# Editing an antibody Fv against a Salinarimonas DUF6455 protein

The site on this DUF6455 domain-containing protein from Salinarimonas posed a mixed chemical problem. Its largely helical surface set leucines and phenylalanines beside arginines and a few acids, so an antibody Fv had to cover greasy patches while accommodating the charges next to them. All structures and binding changes described here came from computer modelling of the interface, and none was measured.

Target sequence: MLSILTARTQANAESFRRMCDRTGYDPARAGEHPLAFALAARRCVFCRRTEACRVYLETPGDEAPDFCPNAFFFETRGEI

Starting Fv: VH: EVKLEESGGGLVQPGGSMKLSCAASGFIFRYYDMDWVRQSPEKGLEWVAEIEISRSEPAIHYAESVKGRFTVSRDDSKSSVYLQMNSLRAEDTGIYYCSGFALYYWGQGTLVTVSA VL: QVVLTQSPGIMSASPGEKVTITCSASSSSLFFYWFQQKPGTSPKLWIYSTSNLVSGVPARFRGSGSGTSYSLTISRMEAEDAATYYCQQHYDDTWTFGGGTKLEIK

Predicted complex (target, then binder):
């Protein structure tokens, strides 16, 4: 479990979960590539693109999240 | 099969400049943040800089001790990361490592000696 | 800004002894790592996210901790475990290493 001390990092942790849902990444698969999963979670926790991520998650559509440093992690379903 | 090979180190006078290079192979370079970490007997391991991946503009971060003097850059087409070091000081002396995938991959290091 | 204080700076252990190395942080973070380094080689990521062993790290190693207090434990010292161990914290956009603990075999 990630413990977040600020409003930004708390919102980012929730956004990581929502990005997994949006992109079809199943967190139960974390054991297949555990270091890649851990790094993706860390990158979201400290991400400074919180608002862009929130807007993306609230906007239905097929567009890739090109603002997102984890976009490739989500595209490959953690197989990087 | 992953290789990170640093180059460009050597002897330089205080106030001088030097550019380090790191060539990567064995993984898909554009998918990974890249870091520079240095090591000296006096300070041990010290993180220097990170350049993140970016779909538009990469985020760049520096240790406070090097801000304004060092510039990190990357060229994904050459699978390479660079460290431009200016206004060098004796305390910048050390082995400089290129590292990737959140400090999982490491090169062998290149020695930088800043001495009069 | 974050300072990591490792203890002890140097220690010796006989084969089979339990070893504990500690790392104290000036502020808390969830993202704690341990590195092993042997002379003449690059550091190796050893433990990530406090307690997860990197693939290939022997099961006798354990990482633990929370808040500002973290430790690396070797249940039974082996000669090959002699090395310098560094803790490392990632917080926001910076990375901080501890000063290192040199572990020697008796």
């Amino acid at each position: 479990m990630l413990s977040i001390l600020t409003a930004r990092t708390q919102a980012n942790a929730e956004s990581f979960r929502r990005m997994c849902d949006r992109t079809g990444y199943d967190p139960a698969r974390a054991g297949e590539h555990p270091l890649a999963f851990a790094l993706a979670a860390r990158r979201c926790v400290f991400c400074r693109r919180t608002e862009a991520c929130r807007v993306y998650l609230e906007t239905p559509g097929d567009e890739a999240p090109d603002f997102c440093p984890n976009a490739f992690f989500f595209e490959t379903r953690g197989e990087i | 099969e992953v290789k990170l090979e640093e180059s460009g180190g050597g002897l330089v006078q205080p106030g001088g400049s030097m550019k380090l290079s790191c060539a990567a192979s064995g993984f898909i370079f554009r998918y990974y943040d890249m870091d520079w970490v240095r090591q000296s007997p006096e300070k041990g391991l010290e993180w220097v800089a990170e350049i993140e991946i970016s779909r538009s503009e990469p985020a760049i971060h520096y240790a406070e001790s090097v801000k304004g003097r060092f510039t990190v850059s990357r060229d994904d087409s050459k699978s390479s990361v660079y460290l431009q070091m200016n206004s060098l000081r004796a305390e910048d002396t050390g082995i400089y490592y290129c590292s990737g995938f959140a400090l999982y991959y490491w090169g062998q290091g290149t020695l930088v000696t800043v001495s009069a | 800004q974050v300072v990591l204080t490792q203890s002890p700076g140097i220690m010796s252990a006989s084969p089979g002894e339990k070893v504990t190395i500690t790392c104290s942080a000036s502020s808390s973070s969830l993202f704690f790592y341990w590195f092993q380094q042997k002379p003449g080689t690059s550091p190796k990521l050893w433990i990530y996210s406090t307690s997860n062993l990197v693939s290939g790290v022997p099961a006798r190693f354990r990482g633990s901790g929370s808040g500002t207090s973290y430790s690396l434990t070797i249940s039974r010292m082996e000669a090959e475990d002699a090395a310098t161990y560094y803790c490392q914290q990632h917080y926001d956009d910076t990375w901080t290493f501890g000063g290192g603990t040199k572990l020697e075999i008796k």

Residues are numbered sequentially along each chain, without an antibody numbering scheme. Binder residues are labelled heavy or light. Each variant was made from, and compared with, the best design so far, called the template.

In the starting model, heavy F101, heavy Y104, light L45 and light Y48 gathered around target L35, while light F31 and light Y91 lay against target F46. Salt bridges joined heavy D33 to target R43, heavy R55 to target E75, and light D92 to target R8 and R48.

## Light D93N

Light D93N, in CDR-L3, left predicted binding about the same. The aspartate had only grazed target R48, whereas the neutral asparagine hydrogen-bonded to the backbone of target F46. Light D92 also settled against F46, but light H90 lost its hydrogen bond to target R42. These changes may have cancelled out, and the template was kept.

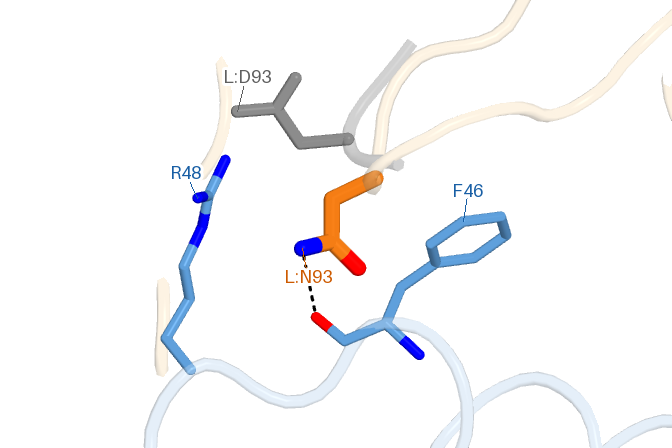
Light D93N beside target F46 and R48, with the old side chain in gray, the new one in orange and target residues in blue. Here and below, any dashes link polar atoms that lie close in one sampled model; only those that persist from model to model count as bonds in the text.

## Heavy Y31I

Heavy Y31I, in CDR-H1, made no clear difference in silico. Isoleucine rested on target F72 and I80 just as tyrosine had. An aliphatic side chain could apparently cover this hydrophobic patch without a ring or hydroxyl, but it offered no advantage and was not adopted.

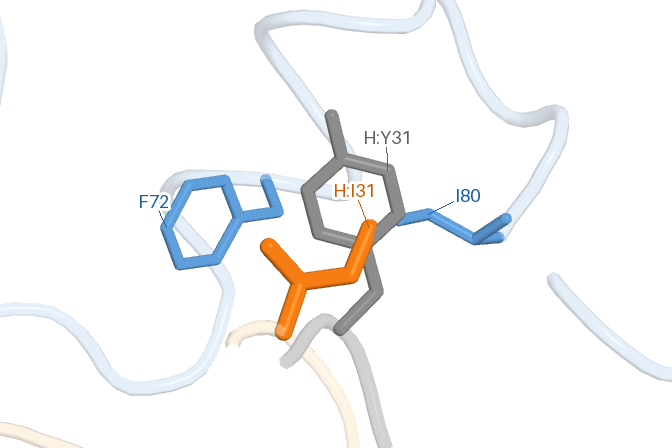
Heavy Y31I with target F72 and I80.

## Heavy A102L/Y104H

The predicted effect of heavy A102L/Y104H, both in CDR-H3, was neutral. Alanine had touched target L39, while the longer leucine lay against target R42, whose side chain has a nonpolar stem. Histidine took over the tyrosine's contact with target L35. One packing partner had been exchanged and another retained, and the template stayed as it was.

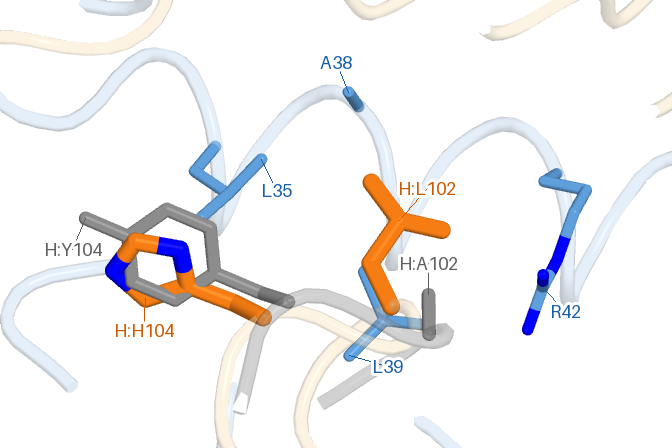
Heavy A102L/Y104H among target L35, A38, L39 and R42.

## Heavy Y31L

Heavy Y31L underperformed in silico. Leucine kept the tyrosine's contact with target F72 but no longer reached target I80. Its isomer isoleucine had touched both and matched the template, which suggested that hydrophobicity alone was insufficient here and that the side chain needed a shape able to span the patch.

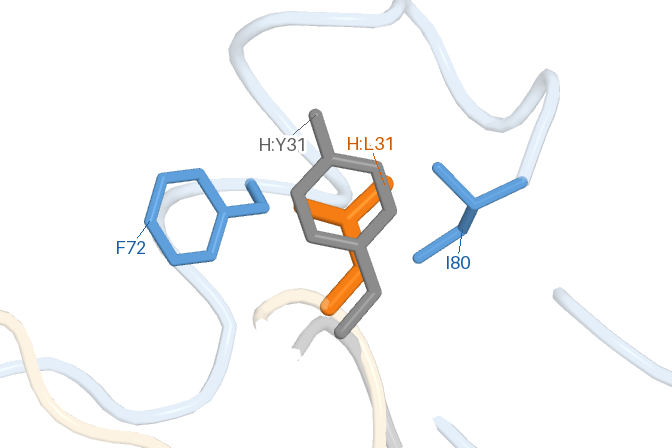
Heavy Y31L with target F72 and I80.

## Heavy A102V/light D92K

With heavy A102V/light D92K, the modelled interaction got weaker. Valine retained the alanine's contact with target L39 and added R42, and light L30 picked up target M1. Lysine, however, gave up the aspartate's salt bridges to target R8 and R48 and merely brushed F46. Reversing a charge near arginines was a plausible cause, although the variant did not separate the edits.

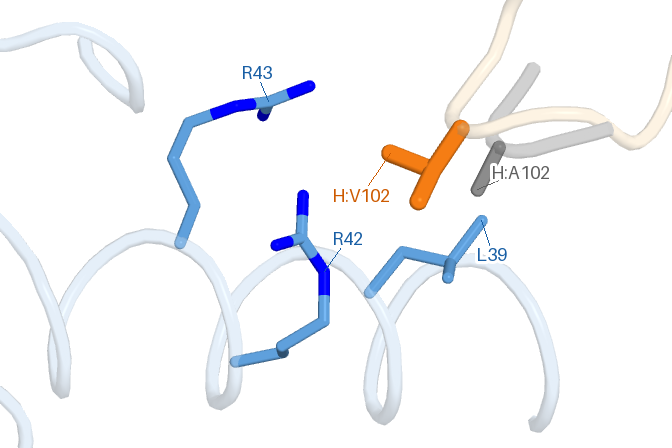
Heavy A102V near target L39, R42 and R43.

## Light D92M

Light D92M on its own was a poorer predicted binder. Methionine lay against target F46 in place of the salt bridges to R8 and R48, and heavy Y32 gained a contact with target I80. The extra hydrophobic packing seemed not to compensate for removing a polar partner from the arginines.

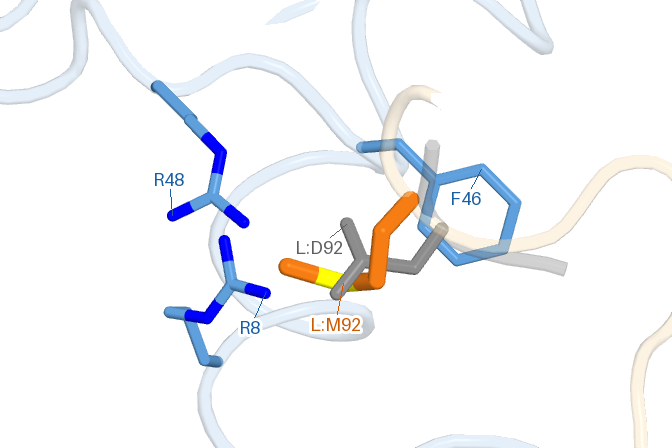
Light D92M with target R8, F46 and R48.

## Heavy Y31S/light H90S

Heavy Y31S/light H90S was predicted to bind more weakly. The heavy-chain serine touched target F72 but missed I80. The light-chain serine still hydrogen-bonded to target R42, but without the packing that the histidine ring had supplied.

The wider interface shifted too. Heavy I28 met target F72, heavy E52 paired with target R49, and light Y33 leaned on R42. Meanwhile, heavy R55 lost its salt bridge to target E75, heavy F101 left target L35, and light Y91 left target F46. Shrinking both rings may have loosened the fit, but neither edit could be blamed alone.

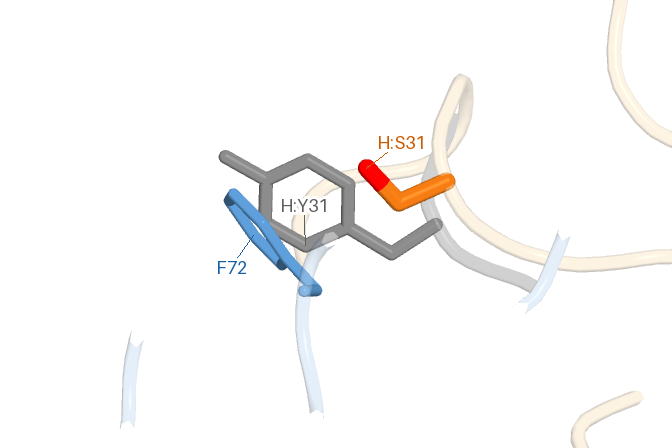
Heavy Y31S near target F72, with the old binder laid onto the new pose.

## Heavy F101I/light D92K

For heavy F101I/light D92K, the predicted effect was strongly negative. In the template, the phenylalanine had covered target L35, A36 and L39, and the aspartate had paired with target R8 and R48. The variant could not be placed reliably on the target, so its contacts were unknown. D92K had appeared earlier with a milder loss, hinting that the aromatic ring mattered, but F101I was never tested alone.

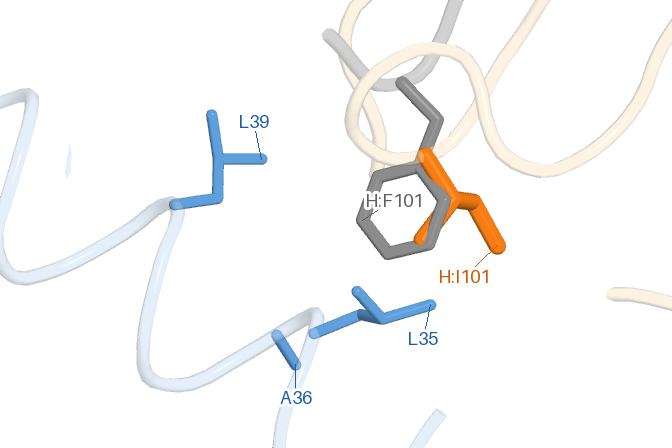
Heavy F101I with target L35, A36 and L39.

## Heavy A102G/light Y91H

Heavy A102G/light Y91H outperformed the template in silico. Glycine gave up the alanine's packing on target L39 and only skimmed L39 and R42, while histidine preserved the tyrosine's contact with target F46. Heavy Y32 gained target I80, and light D92 gained F46. Smaller residues may have let the loops settle differently, though the credit could not be divided between them. This variant became the template, and both edits were carried forward.

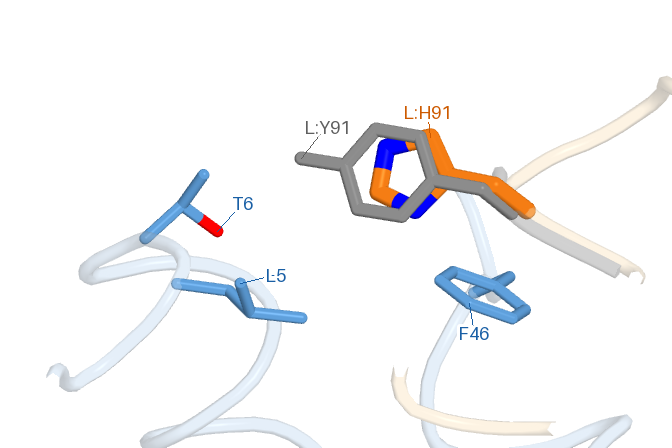
Light Y91H near target L5, T6 and F46.

## Heavy I53L/light H90L

The modelled interaction got much weaker with heavy I53L/light H90L. In CDR-H2, the template's isoleucine now rested on target F72, and leucine touched both F72 and P69. The light-chain leucine kept the histidine's packing on target R42 and F46 but could not hydrogen-bond to R42.

Light D92 also came away from F46. New contacts formed from heavy R30 to target F72, heavy E50 to target R42, and heavy E57 to target R49, the last through a backbone hydrogen bond. Placing a purely nonpolar residue against an arginine may have been costly, but the contacts did not explain so large a drop or identify the responsible edit.

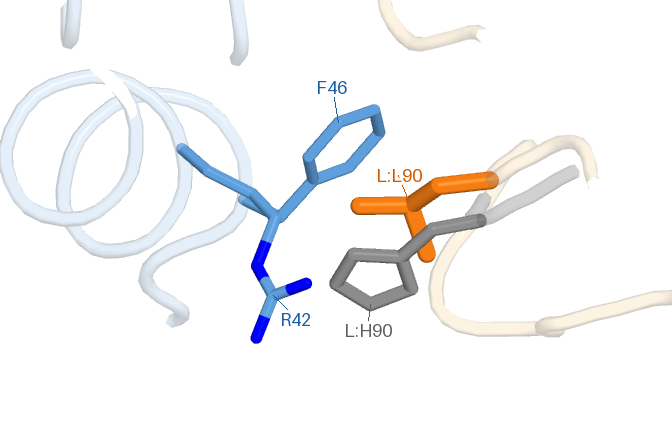
Light H90L with target R42 and F46.

## Heavy I53A

Heavy I53A was predicted to bind more tightly. Alanine still touched target F72 despite being much smaller than isoleucine, and heavy Y31 gained packing against target E75. Less bulk may have allowed the neighbouring loop a closer approach. The predicted gain came even though light L30 lost target L5 and light H90 lost its hydrogen bond to target R42, so that bond was apparently dispensable. The edit joined the template.

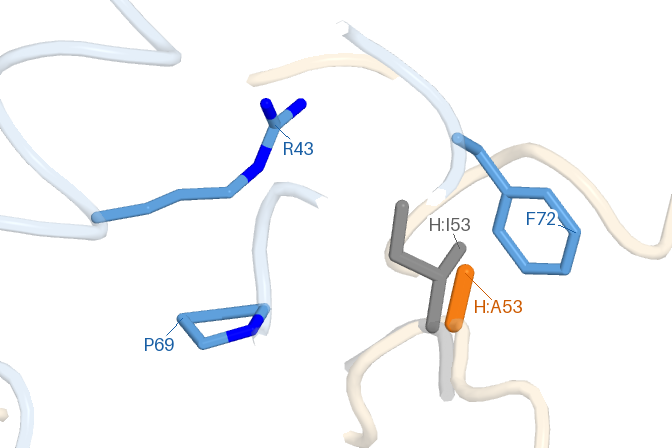
Heavy I53A near target R43, P69 and F72.

## Heavy S56P

Heavy S56P, in CDR-H2, had a negative predicted effect. Serine had made only glancing contact with target D66 and F67, whereas proline pressed against R49 and F67. Light L30 regained target L5, light Y33 hydrogen-bonded to target R42, and light H91 packed against target F46. However, heavy Y31 lost both its hydrogen bond and its packing with target E75, and heavy Y32 left target I80. Proline's rigid backbone may have disturbed how the heavy-chain loops sat on the target.

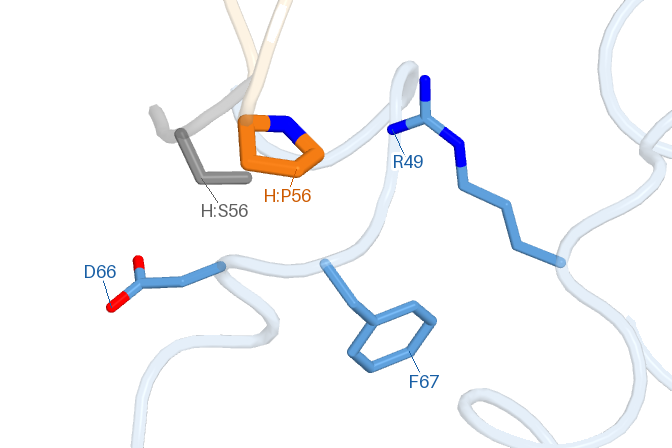
Heavy S56P with target R49, D66 and F67.

## Light D92N

Light D92N was about as good a predicted binder as the template. Asparagine replaced the salt bridges to target R8 and R48 with a hydrogen bond to R8, and light S28 gained target I4. Given the methionine and lysine variants, this suggested that the position needed a polar partner for arginine more than a full negative charge, although those variants came from an earlier template. Aspartate was retained.

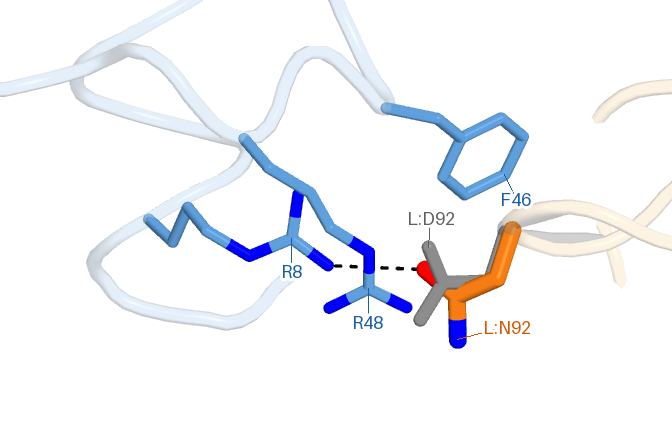
Light D92N with target R8, F46 and R48.

## Heavy S56I

Heavy S56I left the modelled interaction essentially unchanged. Isoleucine made fuller contact with target D66 and F67 than serine had. Light Y33 again hydrogen-bonded to target R42, and light H91 met target F46. The position thus tolerated bulk, which pointed to backbone constraint as proline's likely problem. The added contacts brought no predicted benefit, and serine stayed.

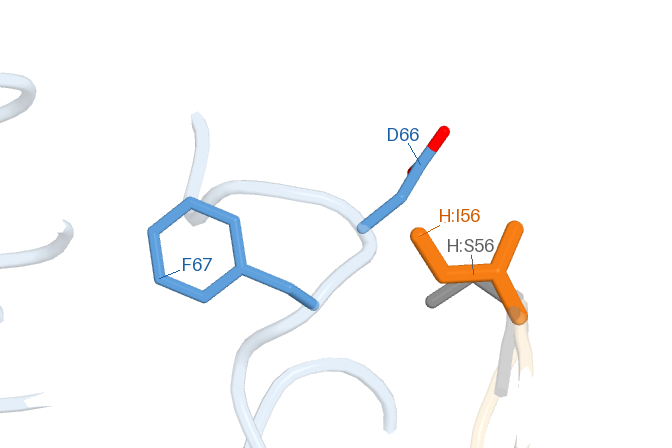
Heavy S56I with target D66 and F67.

## Light W95K

Light W95K, in CDR-L3, was a better predicted binder. Tryptophan had lain against target R42, and lysine put a positive charge close to that arginine, which would normally be unfavorable. Light Y33 and light H90 both gained hydrogen bonds to R42, and light H91 packed against target F46.

Removing the bulky indole may have given R42 room to meet these partners. The explanation was incomplete, since the Y33 and H91 contacts had also appeared in variants that did not improve. The edit was carried forward.

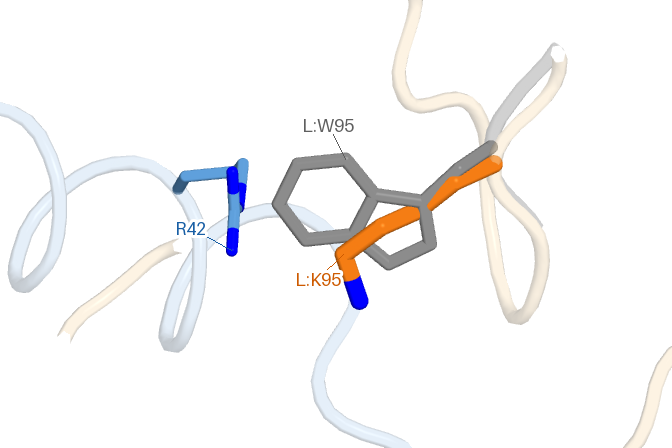
Light W95K beside target R42.

## The resulting design

The best design combined heavy I53A/A102G with light Y91H/W95K. It was predicted to bind far more tightly than the starting Fv, and its interface was modelled with confidence.

Final Fv: VH: EVKLEESGGGLVQPGGSMKLSCAASGFIFRYYDMDWVRQSPEKGLEWVAEIEASRSEPAIHYAESVKGRFTVSRDDSKSSVYLQMNSLRAEDTGIYYCSGFGLYYWGQGTLVTVSA VL: QVVLTQSPGIMSASPGEKVTITCSASSSSLFFYWFQQKPGTSPKLWIYSTSNLVSGVPARFRGSGSGTSYSLTISRMEAEDAATYYCQQHHDDTKTFGGGTKLEIK

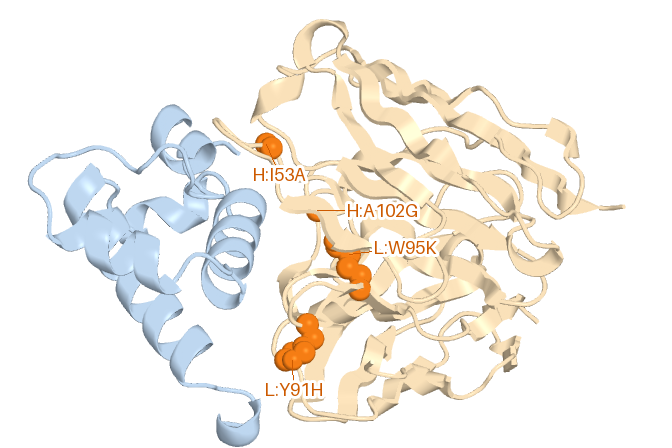
The whole final complex, with the target in pale blue, the binder in pale orange and the side chains that differ from the start as orange spheres.

## What the predictions favor

The predictions favored hydrophobic cover for the target's nonpolar patches. Aromatic heavy F101 lay over target L35, A36 and L39, supported at L35 by heavy Y104, light L45 and light Y48. Light F31, H90 and H91 covered target F46. Heavy position 31 did best with a side chain spanning target F72 and I80, as tyrosine and isoleucine did.

The target's charged residues were met by polar partners. Light position 92 accepted aspartate or asparagine facing target R8, and light Y33 and H90 hydrogen-bonded to target R42. Heavy D33 paired with target R43, light D92 and D93 with target R48, and heavy R55 with target D66 and E75, although D33 and R55 were never varied.

Less bulk was favored at heavy 53, where alanine sufficed, and at light 95, where lysine beat tryptophan despite its charge. Heavy G102 and light H91 were supported only as a pair. The predictions argued against leucine at heavy 31, proline at heavy 56 and methionine at light 92. On the weaker evidence of combined edits, they also discouraged lysine at light 92 and removing the rings of heavy F101 or light H90.